# A nanobody against the proteic killer suppression protein

A threonine on a helix of the target offers its main chain to the nanobody's CDR3 loop, and the two hydrogen-bond backbone to backbone. The target is the proteic killer suppression protein from Actinomycetes, possibly a single domain of it. Every structure and every verdict on binding here comes from prediction rather than experiment.

Target sequence: MQLDYATRDLERVCTNARRMQAAYGEIVAKKLKLRLAELSYVDEMADVLGGRGRWEELTGDRAGQWSARLTANWRLIVRPEKRDVITAVIVEIIDYH

Starting nanobody: QVQLQESGGGLVQPGGSLRLSCAASGFTFSSSYMSWVRQAPGEGREWVSYINLYSDIKYYADSVKGRFTIARDNVKNTLYLLMDSLKSDDTAVYYCARTKVGVAGPNAIRFADVWGQGTQVTVSS

The predicted pose of the binder on its target:
């Protein structure tokens, strides 16, 4: 899938290793890079269910979004969008304390 | 077929300028994150610069900041590196590289899945 980011600030953090480690710590940053690479290699969102990351399709207020586990508390939230190429948009990286 | 082809290298005096081009074909260029990488004789590859899909996020190695400018033309499917104030230490083969994920710095080399053949830049007094 093609990747994009919901905001420029999120993109700046996710594309720079120093910013990513400063924002999320080394462990979350390492897991985030793995999940982003996984998204880049799949053809559709449901393909991630066969991989690592404990991906799930969300419901309710987040219907149409998907979640991956980064650590016990941290999640990566993405939204698939139909464009010229199917695109995974990185919505947020969130801590559920 | 997926290809990247660099051009615009050559021999230049210290303090001189060059513009490198990288022509892309066989894939959707506007959906690809791009880097320049260089390799001096007998050395490993060194990441030089990164540009995102929209040209609004750009990164440079400390060794080239203020002297090099990365740019892209998504209509012409071409990546550029504008090199000013060239030094002998800039002598290298310059490669363009594609990643499907946005990654700058040395990790761009690790995650690159398409490479060009390179263009030689020689800076000699």
């Amino acid at each position: 899938m093609q990747l994009d980011y919901a905001t420029r600030d999120l993109e700046r953090v996710c594309t720079n290793a120093r910013r990513m480690q400063a924002a999320y710590g080394e462990i979350v940053a390492k897991k985030l890079k793995l999940r982003l690479a996984e998204l880049s290699y799949v053809d559709e969102m449901a393909d991630v269910l066969g991989g690592r990351g404990r991906w799930e399709e969300l419901t309710g207020d987040r219907a149409g979004q998907w979640s991956a586990r980064l650590t016990a508390n941290w999640r990566l939230i993405v939204r698939p969008e139909k464009r010229d190429v199917i695109t995974a948009v990185i919505v947020e990286i969130i801590d559920y304390h | 077929q997926v290809q990247l082809q660099e051009s615009g290298g050559g021999l230049v005096q210290p303090g001189g300028s060059l513009r490198l081009s990288c022509a892309a074909s066989g894939f959707t260029f506007s959906s690809s994150y791009m880097s320049w990488v260089r390799q001096a004789p007998g050395e490993g590859r060194e990441w030089v610069s990164y540009i995102n899909l929209y040209s609004d996020i750009k990164y440079y190695a400390d060794s080239v900041k203020g002297r090099f400018t990365i740019a892209r033309d998504n209509v012409k499917n071409t990546l550029y590196l504008l090199m000013d104030s060239l030094k002998s230490d800039d002598t290298a083969v310059y490669y363009c590289a594609r990643t499907k994920v946005g990654v700058a710095g040395p990790n761009a080399i690790r995650f690159a899945d398409v490479w060009g053949q390179g263009t030689q830049v020689t800076v000699s007094s």

Numbering is sequential along each chain and follows no antibody scheme. That threonine is the target's Thr15. Nearby, the binder's CDR2 lies against target Arg8, Glu11 and Arg12, while CDR1 meets the target's N-terminal strand. Each variant is built on the best design so far, which I call the template.

## The CDR3 tip

The first swap is binder alanine 104 to valine, at the residue whose backbone bonds to target Thr15. In the prediction, this swap seems highly unfavorable to binding, and the template keeps alanine. No reliable pose emerges; perhaps a branched side chain cannot fit where the backbones come so close.

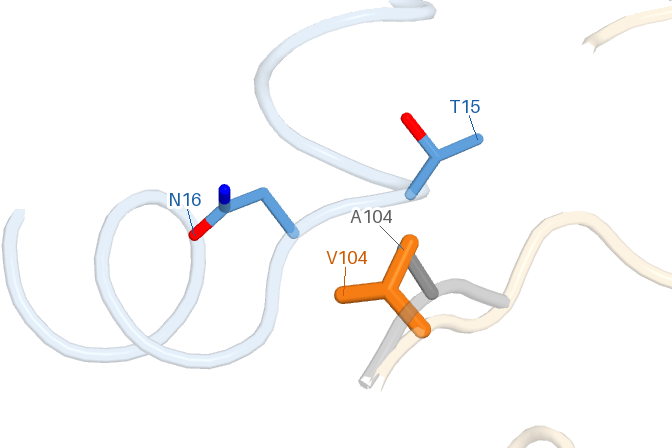
Alanine 104 to valine, laid onto the earlier pose, with the old side chain gray, the new one orange, and target Thr15 and Asn16 blue. The close-ups each come from a single predicted structure, whose polar contacts are dashed; some don't hold up in repeat predictions, and the text doesn't count them.

Next door, binder valine 103 to glutamate replaces a residue that only grazes target Thr15. After this swap, the binder is predicted to hold on more tightly than the template does, so this becomes the new template. Glu103 forms a salt bridge with target Lys33, and binder Tyr59 now rests on target Thr15. The charge pair probably explains the gain.

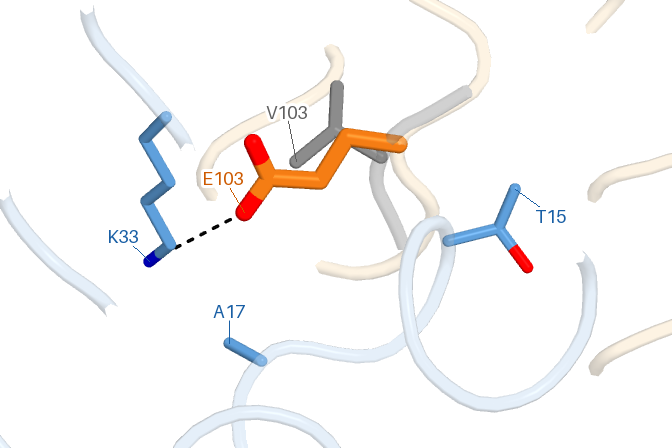
Valine 103 to glutamate, with target Thr15, Ala17 and Lys33.

## CDR2 and the charged patch

Binder isoleucine 57 to histidine changes a side chain lying against target Glu11 and Arg12. Versus the template, this variant is predicted to bind far worse, and it is dropped. It has no trustworthy pose. I suspect the carbon stems of those charged residues suit an aliphatic partner better than a ring.

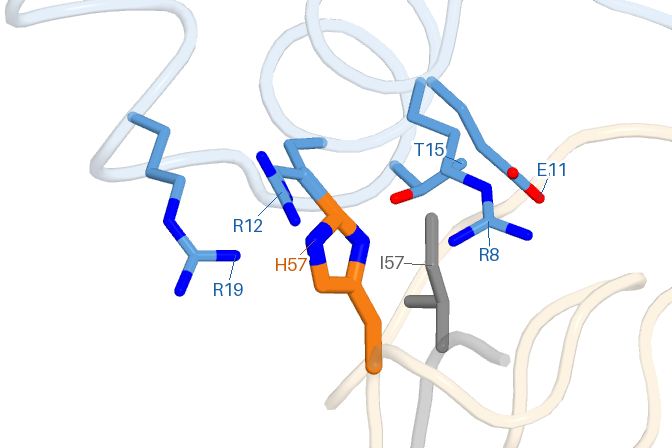
Isoleucine 57 to histidine, with target Arg8, Glu11, Arg12, Thr15 and Arg19.

Binder leucine 53 to glutamine alters a residue that brushes target Gln2 and Leu3. In this variant, the modelled interaction is roughly preserved, and the template stays as it is. Glutamine just skims target Leu3 and Asp4, so the position looks peripheral.

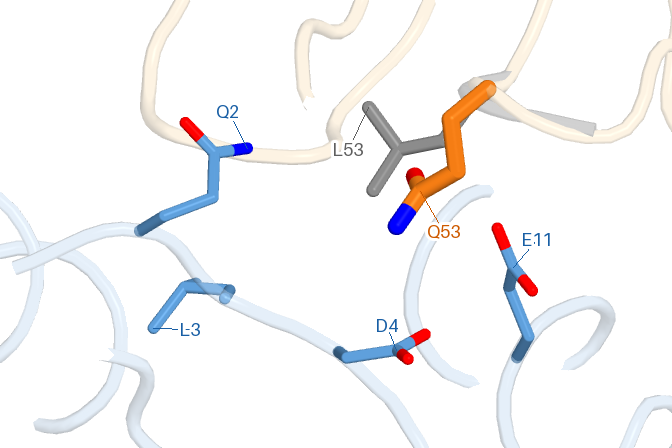
Leucine 53 to glutamine, with target Gln2, Leu3, Asp4 and Glu11.

Binder tyrosine 54 to tryptophan replaces a ring that hydrogen-bonds to target Asp4 and sits against Asp4 and Arg8. Placed in the template, tryptophan seems strongly unfavorable to predicted binding and is not kept. No dependable pose results. The indole is bulkier and lacks the hydroxyl, and either difference could matter.

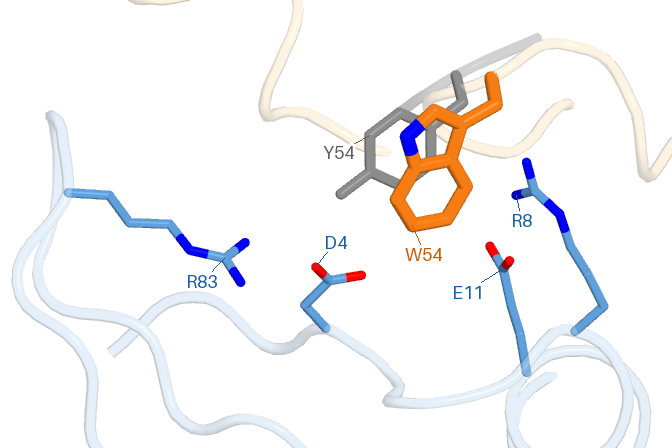
Tyrosine 54 to tryptophan, with target Asp4, Arg8, Glu11 and Arg83.

## Along the target's first helix

Binder alanine 104 to glutamine revisits the backbone bond with target Thr15. After this swap, the binder is expected to hold on more loosely than the template, which stands. Gln104 loses the bond and only grazes Thr15. Binder Tyr54 stops packing against target Asp4, although binder Thr28 gains a hydrogen bond to target Asp84. The longer side chain may nudge the nanobody out of its seat.

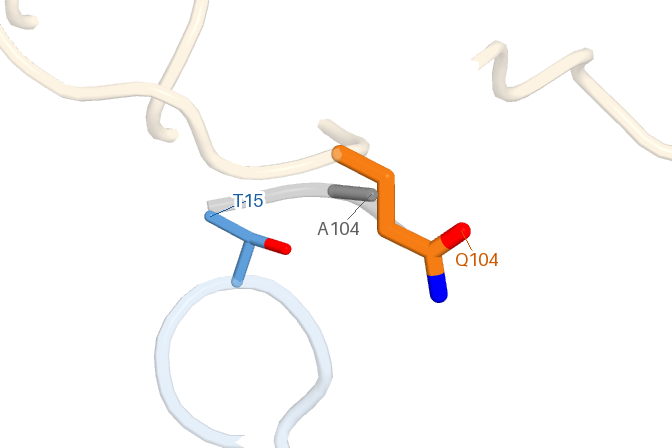
Alanine 104 to glutamine, with target Thr15.

Binder isoleucine 57 to phenylalanine puts an aromatic group where isoleucine meets target Glu11 and Arg12. Against the template, it is computed to bind far worse, so isoleucine stays. The complex cannot be placed with confidence. Since polar and nonpolar rings both fail here, shape is the likelier problem.

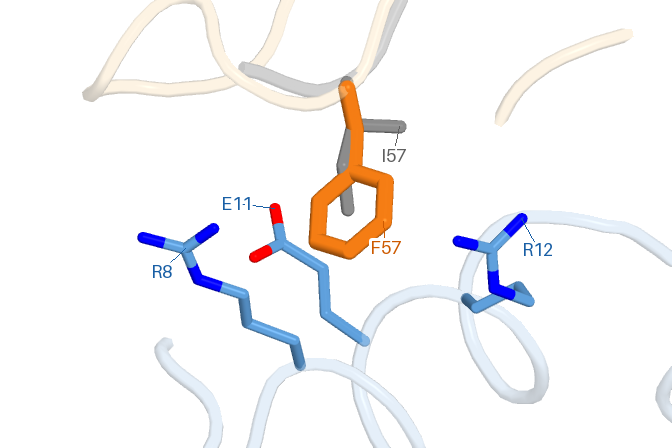
Isoleucine 57 to phenylalanine, with target Arg8, Glu11 and Arg12.

Binder tyrosine 54 to aspartate exchanges the ring against target Asp4 and Arg8 for a short acid. In this variant, the predicted interaction is weakened, and tyrosine stays. Asp54 makes no lasting contact, and binder Glu103 loses its bridge to target Lys33. Binder Tyr33 now bonds to target Asp4, and binder Asp56 pairs with target Arg8, apparently without making up the loss.

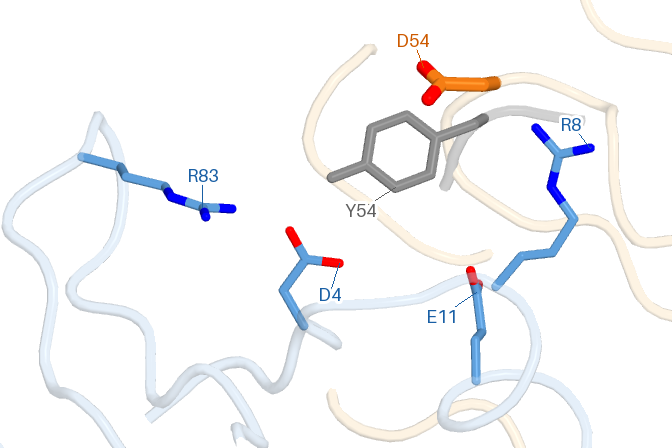
Tyrosine 54 to aspartate, with target Asp4, Arg8, Glu11 and Arg83.

Binder alanine 104 to histidine again changes the backbone partner of target Thr15. The swap seems unfavorable to modelled binding and is set aside. His104 merely brushes target Thr15 and Asn16, and the salt bridge to target Lys33 goes, while binder Thr28 meets target Asp84. With valine and glutamine, this suggests there is room only for a small residue.

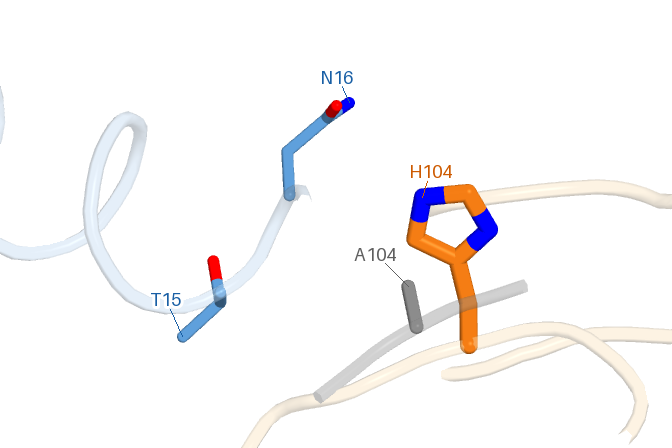
Alanine 104 to histidine, with target Thr15 and Asn16.

Binder tyrosine 59 to tryptophan replaces a residue that hydrogen-bonds to the backbone of target Arg12 and both bonds to and rests on Thr15. After this swap, the binder is predicted to grip more tightly than the template, and tryptophan is carried forward. Trp59 gives up the Arg12 bond but keeps the one to Thr15 and spreads over target Arg12, Asn16 and Arg19. Binder Tyr50 also settles against target Thr15. The broader ring probably suits this surface, since arginines lie well against indoles.

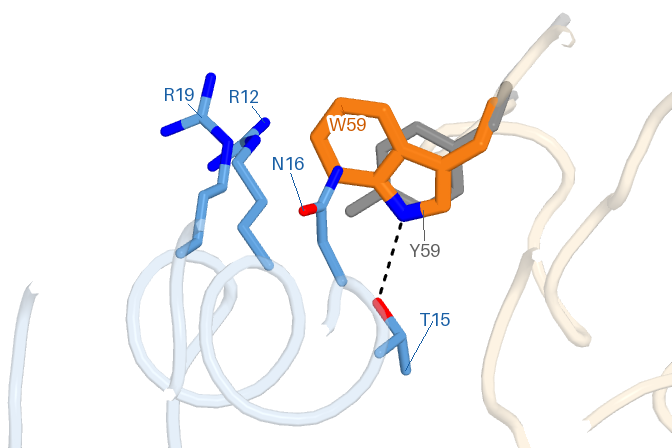
Tyrosine 59 to tryptophan, with target Arg12, Thr15, Asn16 and Arg19.

## Across CDR2 and CDR3

Three binder swaps come together: tyrosine 54 to histidine, lysine 100 to asparagine and glutamate 103 to threonine. In the template, Tyr54 engages target Asp4 and Arg8, Lys100 leans on target Ser40 and Tyr41, and Glu103 pairs with target Lys33. Versus the template, the combination is predicted to bind far worse and is discarded. It yields no credible pose. Removing both the tyrosine and the charge pair could be costly, but no single swap can be blamed.

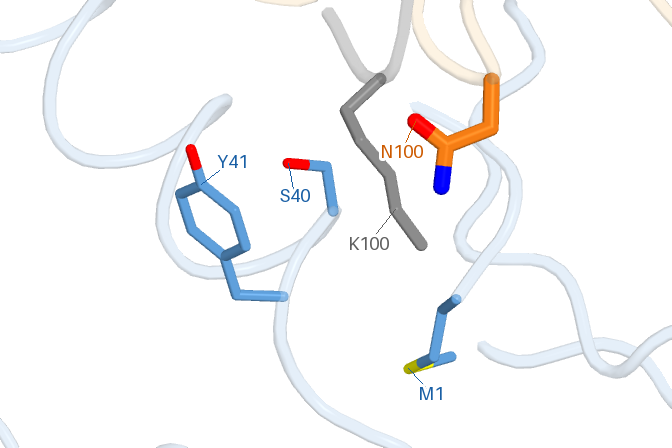
Lysine 100 to asparagine, with target Met1, Ser40 and Tyr41.

Binder tyrosine 50 to histidine changes the ring resting on target Thr15. In this variant, the computed interaction is greatly weakened, and the template is unchanged. With no reliable pose to inspect, I can only guess that the smaller, more polar ring fills the space poorly.

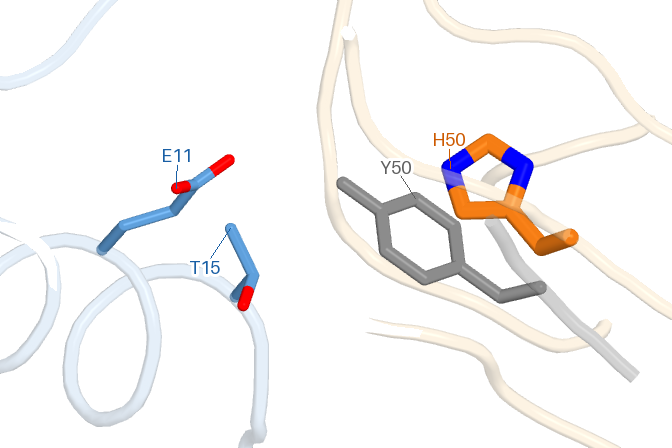
Tyrosine 50 to histidine, with target Glu11 and Thr15.

The next variant combines binder tryptophan 59 to tyrosine, lysine 100 to alanine and valine 101 to leucine. Trp59 touches target Arg12, Thr15, Asn16 and Arg19, Lys100 meets target Ser40 and Tyr41, and Val101 sits on target Ala37. Together the swaps seem unfavorable to predicted binding, and none is kept. Tyr59 regains the backbone bond to target Arg12 but misses Arg19, Ala100 scarcely reaches target Ser40, and Leu101 lies on target Leu36. Binder Tyr50 also leaves target Thr15. Reversing the earlier tryptophan gain probably contributes, though the other swaps may too.

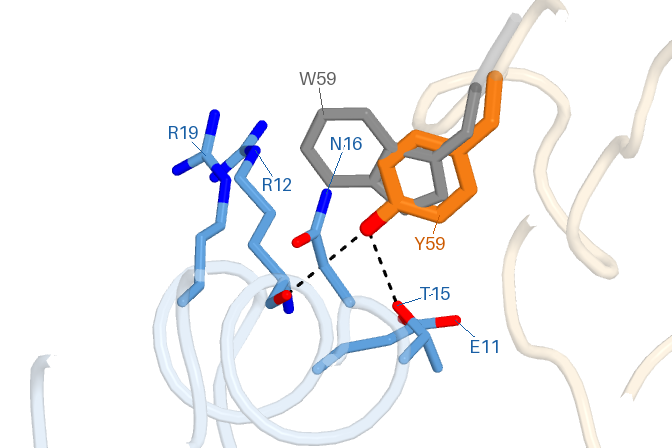
Tryptophan 59 to tyrosine, with target Glu11, Arg12, Thr15, Asn16 and Arg19.

Binder tyrosine 50 to asparagine puts an amide in place of the ring against target Thr15. After this swap, the binder is predicted to hold on far more loosely than the template, so tyrosine remains. Asn50 finds no stable contact and the pose shifts. Binder Tyr33 loses its bond to the backbone of target Leu3, and binder Tyr54 and Trp59 stop packing against target Asp4 and Arg12, respectively. Taken with the histidine result, this suggests Tyr50 helps seat the whole interface.

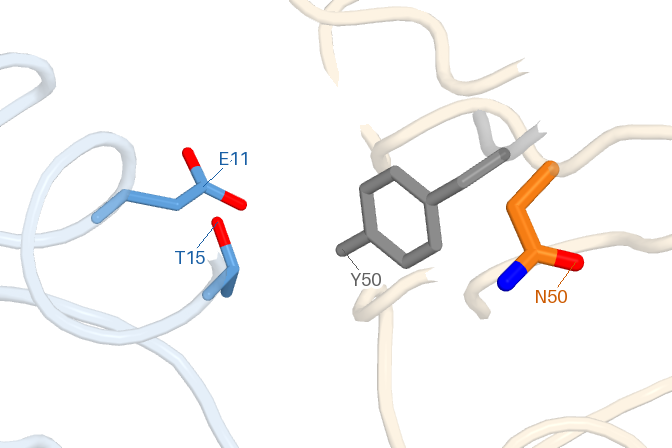
Tyrosine 50 to asparagine, with target Glu11 and Thr15.

Binder aspartate 56 to glycine removes an acid that pairs with target Arg8 but also lies near the like charge of target Glu11. Compared with the template, this variant is modelled to bind far worse and is dropped. No convincing pose appears. The lost salt bridge, a more flexible loop, or both may outweigh any relief from repulsion.

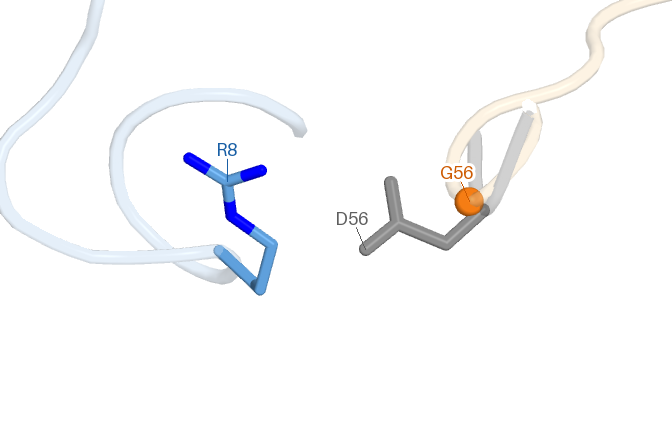
Aspartate 56 to glycine, laid onto the earlier pose, with target Arg8.

## CDR1 and the base of CDR3

Binder serine 31 to threonine, serine 32 to tyrosine and threonine 99 to serine arrive together. Ser31 bonds through its backbone to target Gln2, Ser32 grazes that same residue, and Thr99 has no persistent target contact. In this variant, the predicted interaction is strengthened, and all three swaps enter the template. The new residues make the same contacts as the old, while binder Lys100 leaves target Tyr41. The contacts do not explain the gain, and no swap can be singled out.

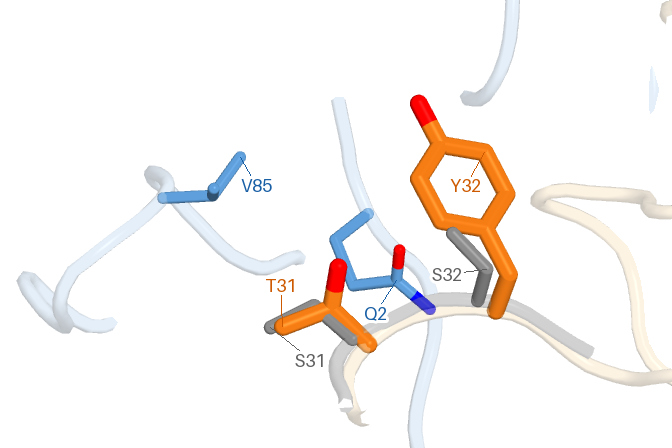
Serine 31 to threonine and serine 32 to tyrosine, with target Gln2 and Val85.

## The whole interface

That last template is the best design overall, with a confidently modelled interface and far better predicted binding than the start. It carries Thr31, Tyr32, Trp59, Ser99 and Glu103.

Final nanobody: QVQLQESGGGLVQPGGSLRLSCAASGFTFSTYYMSWVRQAPGEGREWVSYINLYSDIKWYADSVKGRFTIARDNVKNTLYLLMDSLKSDDTAVYYCARSKVGEAGPNAIRFADVWGQGTQVTVSS

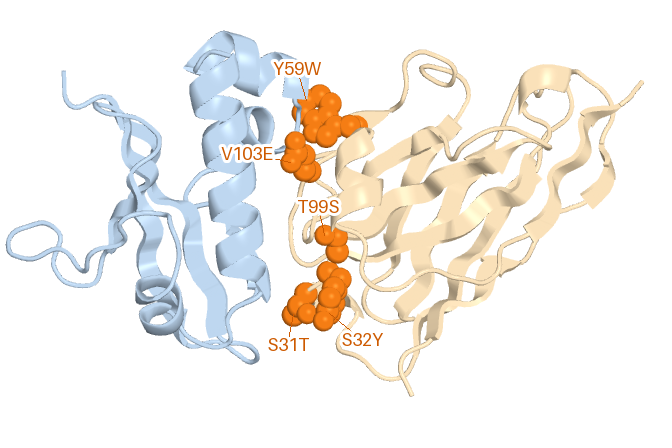
The final complex, with the target pale blue, the binder pale orange, and side chains that differ from the start as orange spheres.

The predictions favor a binder that surrounds target Thr15 with a small alanine at 104 for the backbone bond, tyrosine at 50, and a broad tryptophan at 59 that also covers target Arg12 and Arg19. They favor an acid at 103 facing target Lys33. On the charged patch, they prefer binder Tyr54 against target Asp4 and Arg8, aliphatic Ile57 against target Glu11 and Arg12, and aspartate over glycine at 56. Hydrogen bonds from binder Thr31, Tyr33 and Asn52 to target Gln2, Leu3 and Glu11 add to the modelled interface, as does a salt bridge from framework Asp62 to target Arg18. In the binder, the predictions argue against larger residues at 104, rings at 57, smaller polar residues at 50, and tryptophan or aspartate at 54.